# Shaping a minibinder against a fungal EthD domain protein

The target is an EthD domain-containing protein from Sordariomycetes: MSDPSKGHVRIDHEFAHDYLSYDAGVTLQPCVKASCYFRRKPGVSFDHFTKHWASVHADLTVAAPPFAQYNVLRYVQHHTSPAAKARLAKMGQQVLDFDGCSTLWFRNWDDYEQFFTAPDFSELVADGDLFMDTSSVTVYAGHDMIAFGKGHPGIDTSDGIAQPNTAEG

The starting design is a 76-residue minibinder: MLSERQEKLRRFVQIVFSIYERRGGLSESLLEFELRMFAVYLRNEKSADEEIESLGLSEKEREFAFYLLRELEERQ

Structure prediction before any mutation:
């Protein structure tokens, strides 16, 4: 009997989709996707947290020198709400203890590391400290494997992960 | 002549000092973050004191860099 603790174990599975079969292999997207989760700062209303994040903080982030310098390809804010969390809990789901998630895409791990260690990144953290719990920031990063679909429903398929607008030739 | 790392360290100190001055200090959470970043820039090729002295910082910026170093050392 094969032992999954020792490595990958193939089973006798009838694949419905050839592109997902053992012989097709696994194709990871080359871009680094990093999701940063955080909680609302105590004493800050959820209304202020949400609106400041989506406006001032977003503008500061996309305008910050390292954003262009280190080739951020896509920046998305994943907004939840107390009502949304309540809906998930009512369905019996375990709900993440966070209030927001910012996701950024980079060409590679070097760009990721340079962005988050750039001196100017401290300006973004300082703004974040005014509305989010800085000590709660938790990162999950890696590469997407696209098992189905190309982009978000209702958006032009070319807008899934659009190429960055580069100023250089 | 500063290396690329030293230029980043110099710029980091200048930015964090600017934040400190604008706000009359740093919250504990922000200070903890900035100390972790400060440690990343300090590669300890020389003593930290010598490294800070070599950056060409203004007097106030230099004093602030030593404040960060003291805070970092006290937390270890």
């Amino acid at each position: 009997m094969s032992d999954p603790s020792k490595g990958h174990v193939r089973i006798d599975h009838e694949f419905a989709h050839d592109y997902l079969s053992y012989d097709a292999g696994v194709t990871l997207q080359p871009c680094v996707k990093a999701s940063c989760y955080f909680r609302r700062k105590p004493g800050v209303s959820f209304d202020h947290f949400t609106k400041h994040w989506a406006s001032v903080h977003a503008d500061l982030t996309v305008a910050a020198p390292p954003f262009a310098q280190y080739n951020v390809l896509r920046y998305v804010q994943h907004h939840t709400s107390p009502a949304a969390k309540a809906r998930l809990a009512k369905m019996g789901q375990q709900v993440l203890d966070f209030d927001g998630c910012s996701t950024l895409w980079f060409r590679n791990w070097d760009d990721y590391e340079q962005f988050f260690t750039a001196p100017d990144f401290s300006e973004l953290v300082a703004d974040g400290d005014l509305f989010m719990d800085t000590s709660s920031v938790t990162v999950y990063a890696g590469h997407d494997m696209i098992a189905f679909g190309k982009g978000h429903p209702g958006i032009d398929t070319s807008d899934g992960i659009a190429q960055p607008n580069t100023a250089e030739g | 002549m500063l290396s690329e790392r030293q230029e980043k360290l110099r710029r980091f100190v200048q930015i964090v000092f600017s934040i400190y001055e604008r706000r009359g200090g740093l919250s504990e959470s922000l200070l903890e973050f900035e100390l972790r970043m400060f440690a990343v820039y300090l590669r300890n090729e020389k003593s930290a004191d010598e490294e800070i002295e070599s950056l060409g910082l203004s007097e106030k910026e230099r004093e602030f860099a030593f404040y960060l170093l003291r805070e970092l050392e006290e937390r270890q």

The site is a mostly helical stretch of the target, where Pro119, Phe121, Val125 and Ala126 offer nonpolar surface among the acidic Asp120, Glu123 and Asp129. The binder meets it with its first two helices and the loop between them. All structures and binding effects here are computed, so treat them as plausible estimates rather than measurements.

Each step mutates the template, the best design so far. Every mutation is in the binder, and residues numbered above 76 belong to the target.

## The flanks of the site

What happens when Arg23 goes to Gln in helix 1 and Phe33 to Met in helix 2?

Result: The design is predicted to bind worse. Arg23 hydrogen bonds to the target's Ala126 backbone and lies against Ala126 and Leu130, whereas the shorter Gln only grazes Ala126. Met33 keeps Val125 but exchanges Phe121 for Thr134. Either loss could matter, and the starting design remains the template.

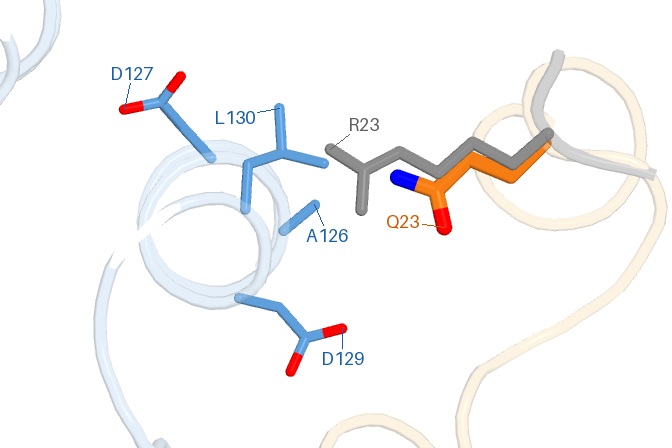
Arg23 to Gln, with the old side chain gray, the new one orange, and target Ala126, Asp129 and Leu130 blue. Only one of the repeated predictions is pictured each time, with dashes for its possible hydrogen bonds; the text goes by what most predictions agree on, which may be fewer bonds.

How does helix 2 respond to changing Met37 to Thr and Val40 to Tyr?

Result: The modelled interaction gets stronger, and both mutations enter the template. Val40 has no steady partner, but Tyr reaches the target's Glu113 and Thr117 and hydrogen bonds to Glu113. Thr37 only brushes Phe116 and Thr117, where Met rested against Thr117. Binder Lys8 also gains a hydrogen bond to target Tyr70. The tyrosine's reach is a plausible explanation, though the mutations are not tested separately.

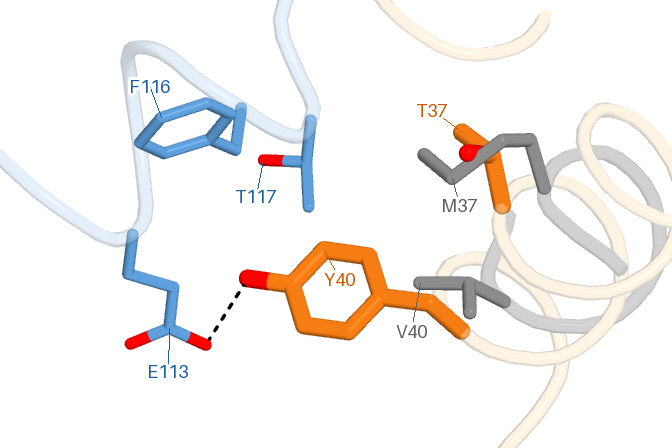
Val40 to Tyr and Met37 to Thr beside target Glu113, Phe116 and Thr117.

## Around target Thr117 and Pro119

What follows from Gln6 to Glu in helix 1 and Tyr41 to Phe in helix 2?

Result: The pair is predicted to impair binding and is dropped. Position 6 has no steady target contact either way. Phe41 still touches Thr117, but lacks the hydroxyl through which Tyr bonds to that residue's backbone, a likely source of the cost.

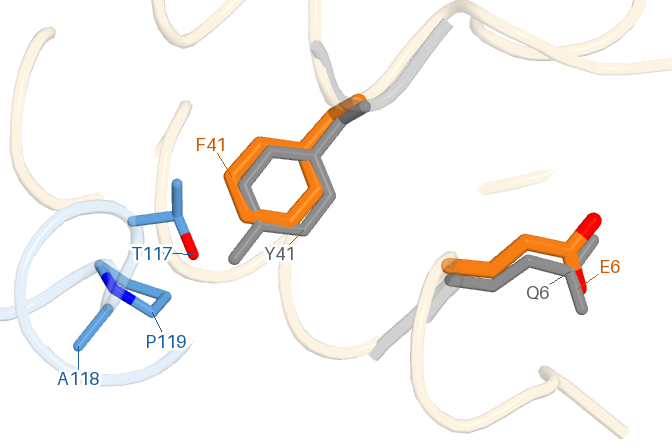
Tyr41 to Phe and Gln6 to Glu, shown with target Thr117, Ala118 and Pro119.

What about Lys8 to Arg in helix 1, together with Ser29 to Gly in helix 2?

Result: This design is predicted to bind better and becomes the template. Arg8 keeps lysine's hydrogen bonds to target Tyr70 and Gln114 and its contact with Pro119. It adds bonds to the Thr117 side chain and the backbones of Gln114 and Thr117, as suits a broad guanidinium group. This may outweigh the loss of Ser29's hydrogen bonds to Asp129 and Thr134.

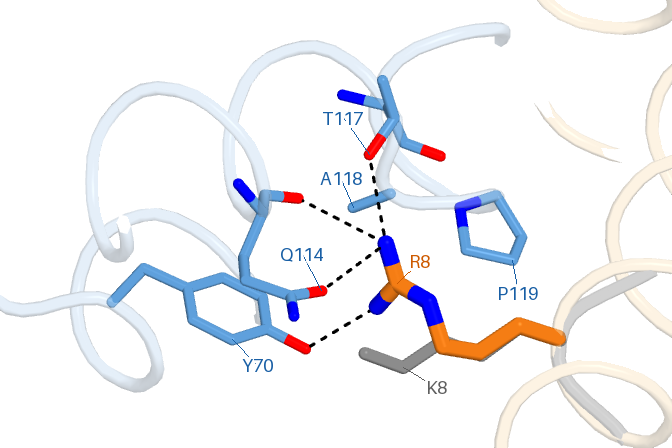
Lys8 to Arg among target Tyr70, Gln114, Thr117 and Pro119.

Where do Arg11 to Ala in helix 1 and Tyr40 to His in helix 2 lead?

Result: Predicted binding is far worse, and the template stands. The variant cannot be placed reliably, so its contacts are unknown. In the template, Arg11 lies on Pro119 and forms a salt bridge with Asp120, which Ala cannot do. His may also be too short to replace tyrosine's bond to Glu113.

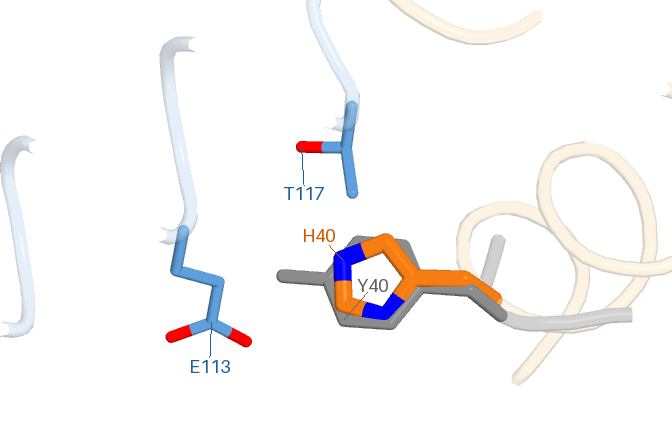
Tyr40 to His, laid onto the template's pose near target Glu113 and Thr117.

What if Arg8 goes to Glu, and Ser27 to Asn in the loop?

Result: The modelled interaction gets much weaker, so neither is kept. No dependable pose emerges. Glu reverses the charge and cannot donate Arg8's hydrogen bonds, which is a reasonable suspect, but Ser27's bond to target Asp129 may suffer too.

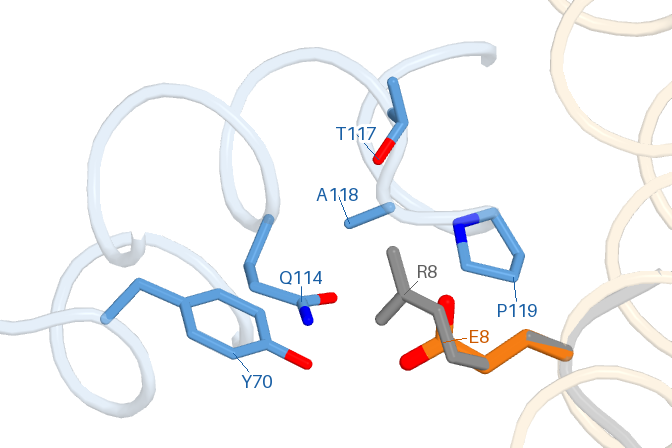
Arg8 to Glu, overlaid on the template's pose beside target Tyr70, Gln114 and Thr117.

## The central stretch, from target Pro119 to Asp129

How do two nonpolar exchanges fare, Phe12 to Ile in helix 1 and Leu30 to Met in helix 2?

Result: They are predicted to impair binding severely and are discarded. Ile12 still meets Pro119, and Met30 keeps Val125 and Ala126 while losing Asp129. Meanwhile, binder Arg8 loses its bonds to Thr117 and the Gln114 backbone. Modest changes in shape may therefore shift how the whole binder sits.

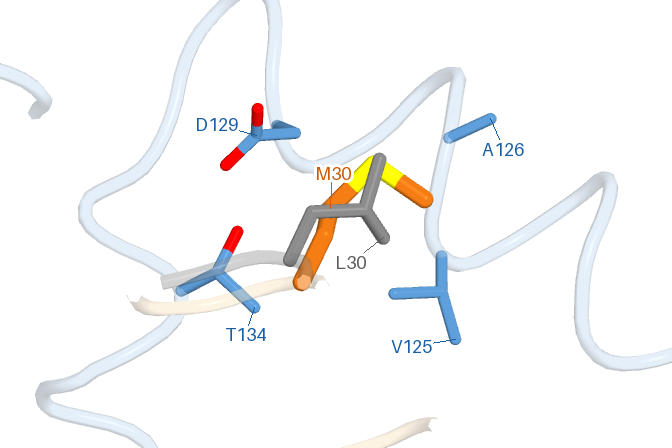
Leu30 to Met beside target Val125, Ala126 and Asp129.

What comes of Ile15 to Phe in helix 1 and Ser27 to Asp in the loop?

Result: The variant is predicted to bind worse and is set aside. Phe15 touches Pro119, Asp120 and Glu123, just as Ile does, but binder Arg11 loses its salt bridge to Asp120. Asp27 gains a salt bridge to target Lys41, yet puts a negative charge beside Asp129, serine's former hydrogen bond partner. Repulsion there may offset the gain.

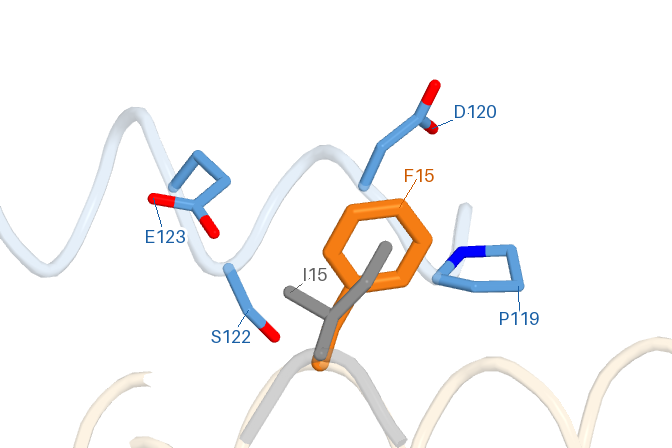
Ile15 to Phe against target Pro119, Asp120 and Glu123.

And Ile15 to Val, paired with Glu34 to Phe in helix 2?

Result: The pair is predicted to improve binding and joins the template. Val15 retains Pro119 and Glu123 but leaves Asp120, and binder Arg8 slips off Pro119. Phe34 trades glutamate's hydrogen bond to Ser122 for packing against Ser122 and Val125. Covering nonpolar surface while removing a negative charge near an acidic site could explain the gain, although Val15 may contribute.

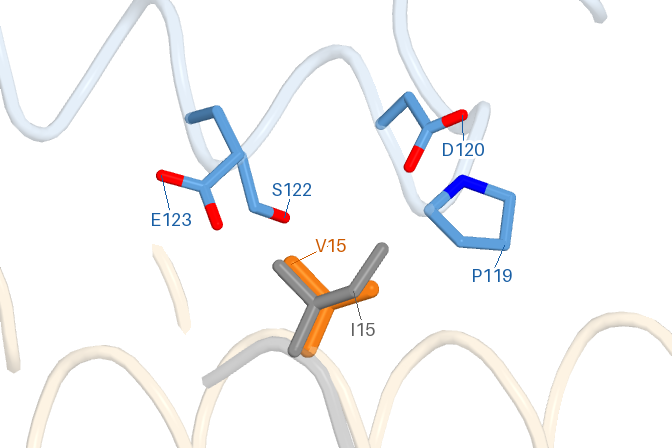
Ile15 to Val near target Pro119, Asp120 and Glu123.

Within helix 2, what do Leu30 to Lys and Phe34 to Leu do?

Result: The modelled interaction becomes far weaker, leaving the template unchanged. There is no trustworthy pose to inspect. Leu30 and Phe34 both cover target Val125 in the template, so a charge at one position and a smaller side chain at the other may spoil that patch.

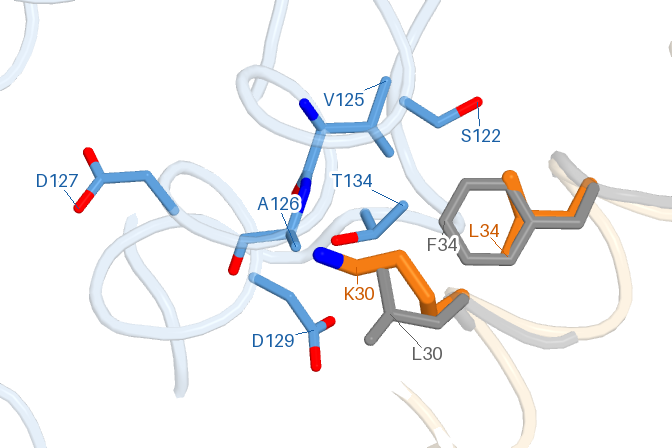
Leu30 to Lys and Phe34 to Leu, placed on the template's pose by target Ser122, Val125 and Ala126.

## Across the faces of both binder helices

Further along helix 2, what is the effect of Thr37 to His and Arg43 to Glu?

Result: The design is predicted to bind much worse and is not retained. Thr37 rests on Thr117, whereas His only skims Phe116, Thr117 and Phe121. Glu43 loses arginine's faint contact with Glu113. Although binder Arg8 regains Pro119, Val15 loses it, Phe33 leaves Thr134, and Glu32 loses a hydrogen bond to Ser135. These scattered changes suggest a shifted fit.

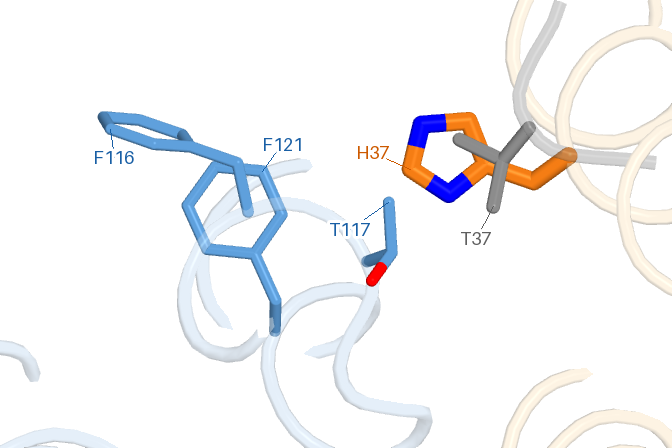
Thr37 to His beside target Phe116, Thr117 and Phe121.

What should we expect from Phe12 to Tyr and Thr37 to Trp?

Result: Predicted binding falls sharply, and the template stays. The new residues keep their respective partners, Pro119 and Thr117, so local contacts explain little. Binder Arg8 regains Pro119, but Glu32 loses Ser135, and Phe33 loses Phe121 and Thr134. Added bulk may be displacing helix 2.

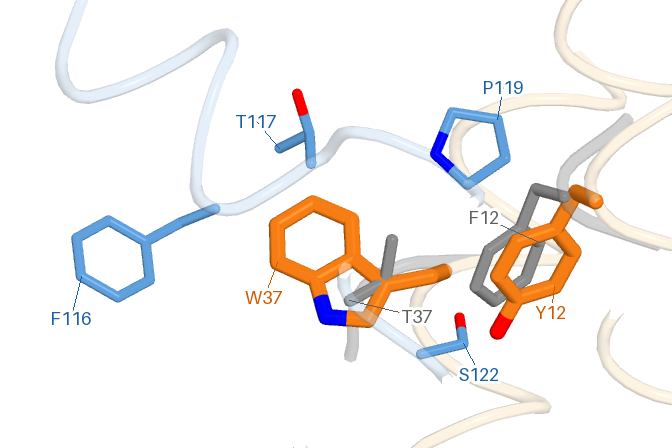
Phe12 to Tyr and Thr37 to Trp with target Phe116, Thr117 and Pro119.

How does the interface take Val15 to Gln in helix 1 and Glu32 to Asn in helix 2?

Result: The modelled interaction gets weaker, and both are dropped. Gln15 keeps valine's partners and adds a hydrogen bond to Glu123, while binder Tyr41 gains packing against Thr117. Asn32, however, loses glutamate's bond to Ser135. That loss, or the cost of partly burying a polar amide, may exceed the gains.

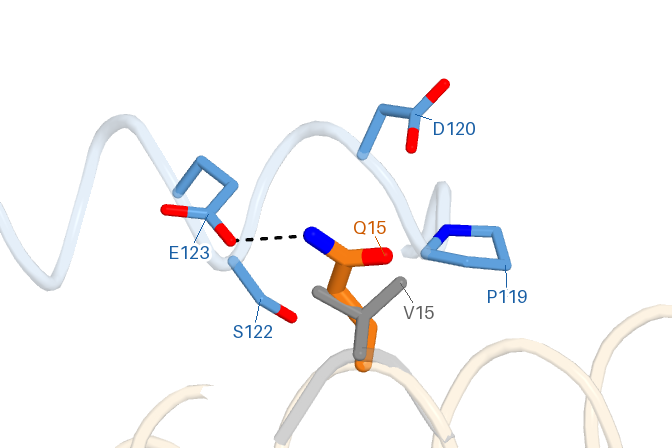
Val15 to Gln near target Pro119 and Glu123.

In helix 1, what happens with Arg8 to Tyr and Ile19 to Thr?

Result: These mutations are predicted to impair binding greatly and are rejected. Tyr8 bonds to target Gln69 and Tyr70 and touches Pro119, but gives up Gln114 and Thr117. Ile19 spans Ser122, Glu123 and Ala126, whereas Thr scarcely reaches Ala126. Binder Arg22 also loses its salt bridge to Glu123, so the helix appears loosened at both ends.

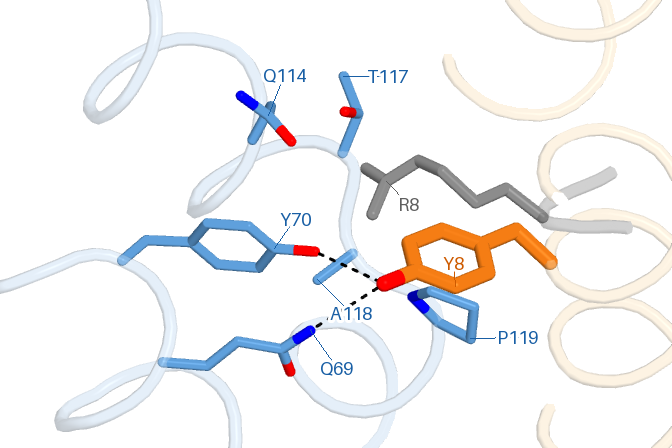
Arg8 to Tyr among target Gln69, Tyr70, Gln114 and Thr117.

## Near target Ala126 and Leu130

What do two aromatic rings bring, with Ile19 to Phe and Arg23 to Phe?

Result: The variant is predicted to bind far worse, so the template holds. Phe19 keeps isoleucine's partners, but Phe23 loses Ala126 and Leu130 and finds no replacement. Binder Val15 loses its packing and Arg22 its salt bridge, though Arg8 regains Pro119. The ring at 19 may crowd its neighbors, and the one at 23 cannot supply arginine's backbone bond.

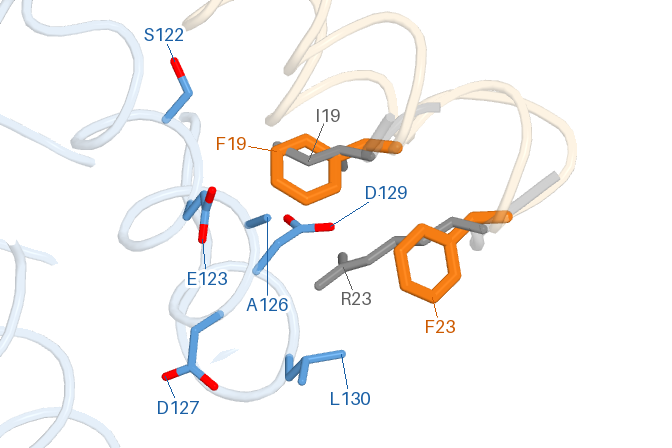
Ile19 to Phe and Arg23 to Phe with target Ser122, Glu123, Ala126 and Leu130.

How do Arg23 to Trp and Tyr40 to Val compare with the template?

Result: The modelled interaction gets much weaker, and neither carries forward. Trp23 touches Leu130 but loses Ala126, including the backbone bond. Val40 gives up Glu113 and Thr117, and binder Glu32 loses Ser135. Both flanks seem to lose their hold.

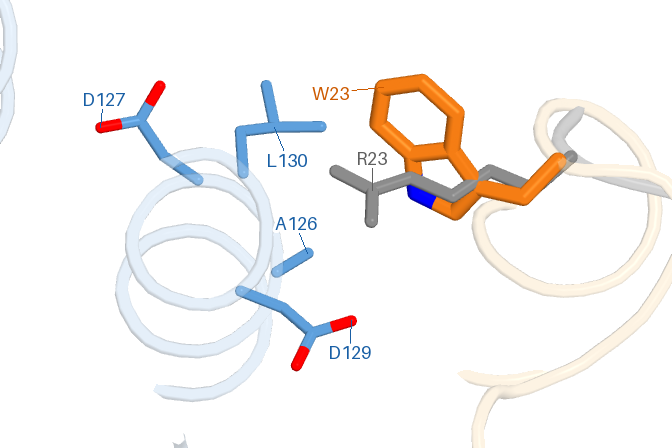
Arg23 to Trp beside target Ala126 and Leu130.

## The whole interface

The best design carries Lys8 to Arg, Ile15 to Val, Ser29 to Gly, Glu34 to Phe, Met37 to Thr and Val40 to Tyr, and is predicted to bind far better than the start, with a confidently modelled interface.

Its sequence is: MLSERQERLRRFVQVVFSIYERRGGLSEGLLEFFLRTFAYYLRNEKSADEEIESLGLSEKEREFAFYLLRELEERQ

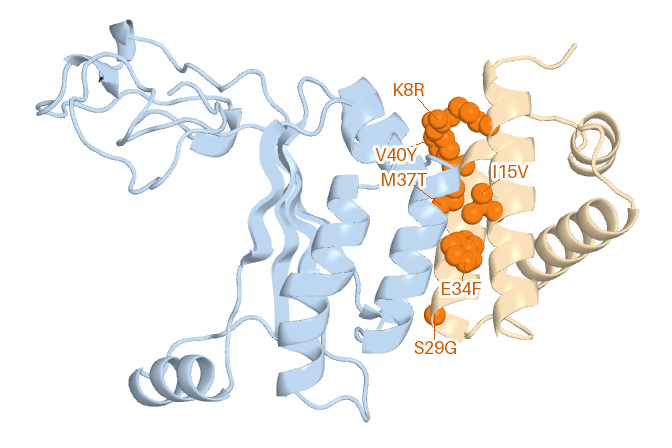
The final complex, with the target pale blue, the binder pale orange, and side chains that differ from the start as orange spheres.

Because the mutations come in pairs, preferences at single positions remain inferences. The predictions favor a nonpolar center on the binder: Phe12 on the target's Pro119, compact aliphatic residues at 15 and 19 along Glu123, and Leu30, Phe33 and Phe34 around Val125.

Around that center, they favor long side chains that donate hydrogen bonds. Binder Arg8 reaches target Tyr70, Gln114 and Thr117, Tyr40 reaches Glu113, and Tyr41 and Arg23 bond to the backbones of Thr117 and Ala126, respectively. Arg11 rests on Pro119, and further polar support comes from Arg22 with Glu123, Ser27 with Asp129, and Glu32 with Ser135.

The predictions disfavor designs with acidic residues at binder positions 8 or 27, lysine at 30, bulky rings at 15, 19 or 37, or replacements that remove the hydrogen bonds of Arg23, Tyr40 or Tyr41. They favor a new contact when the rest of the interface stays largely in place.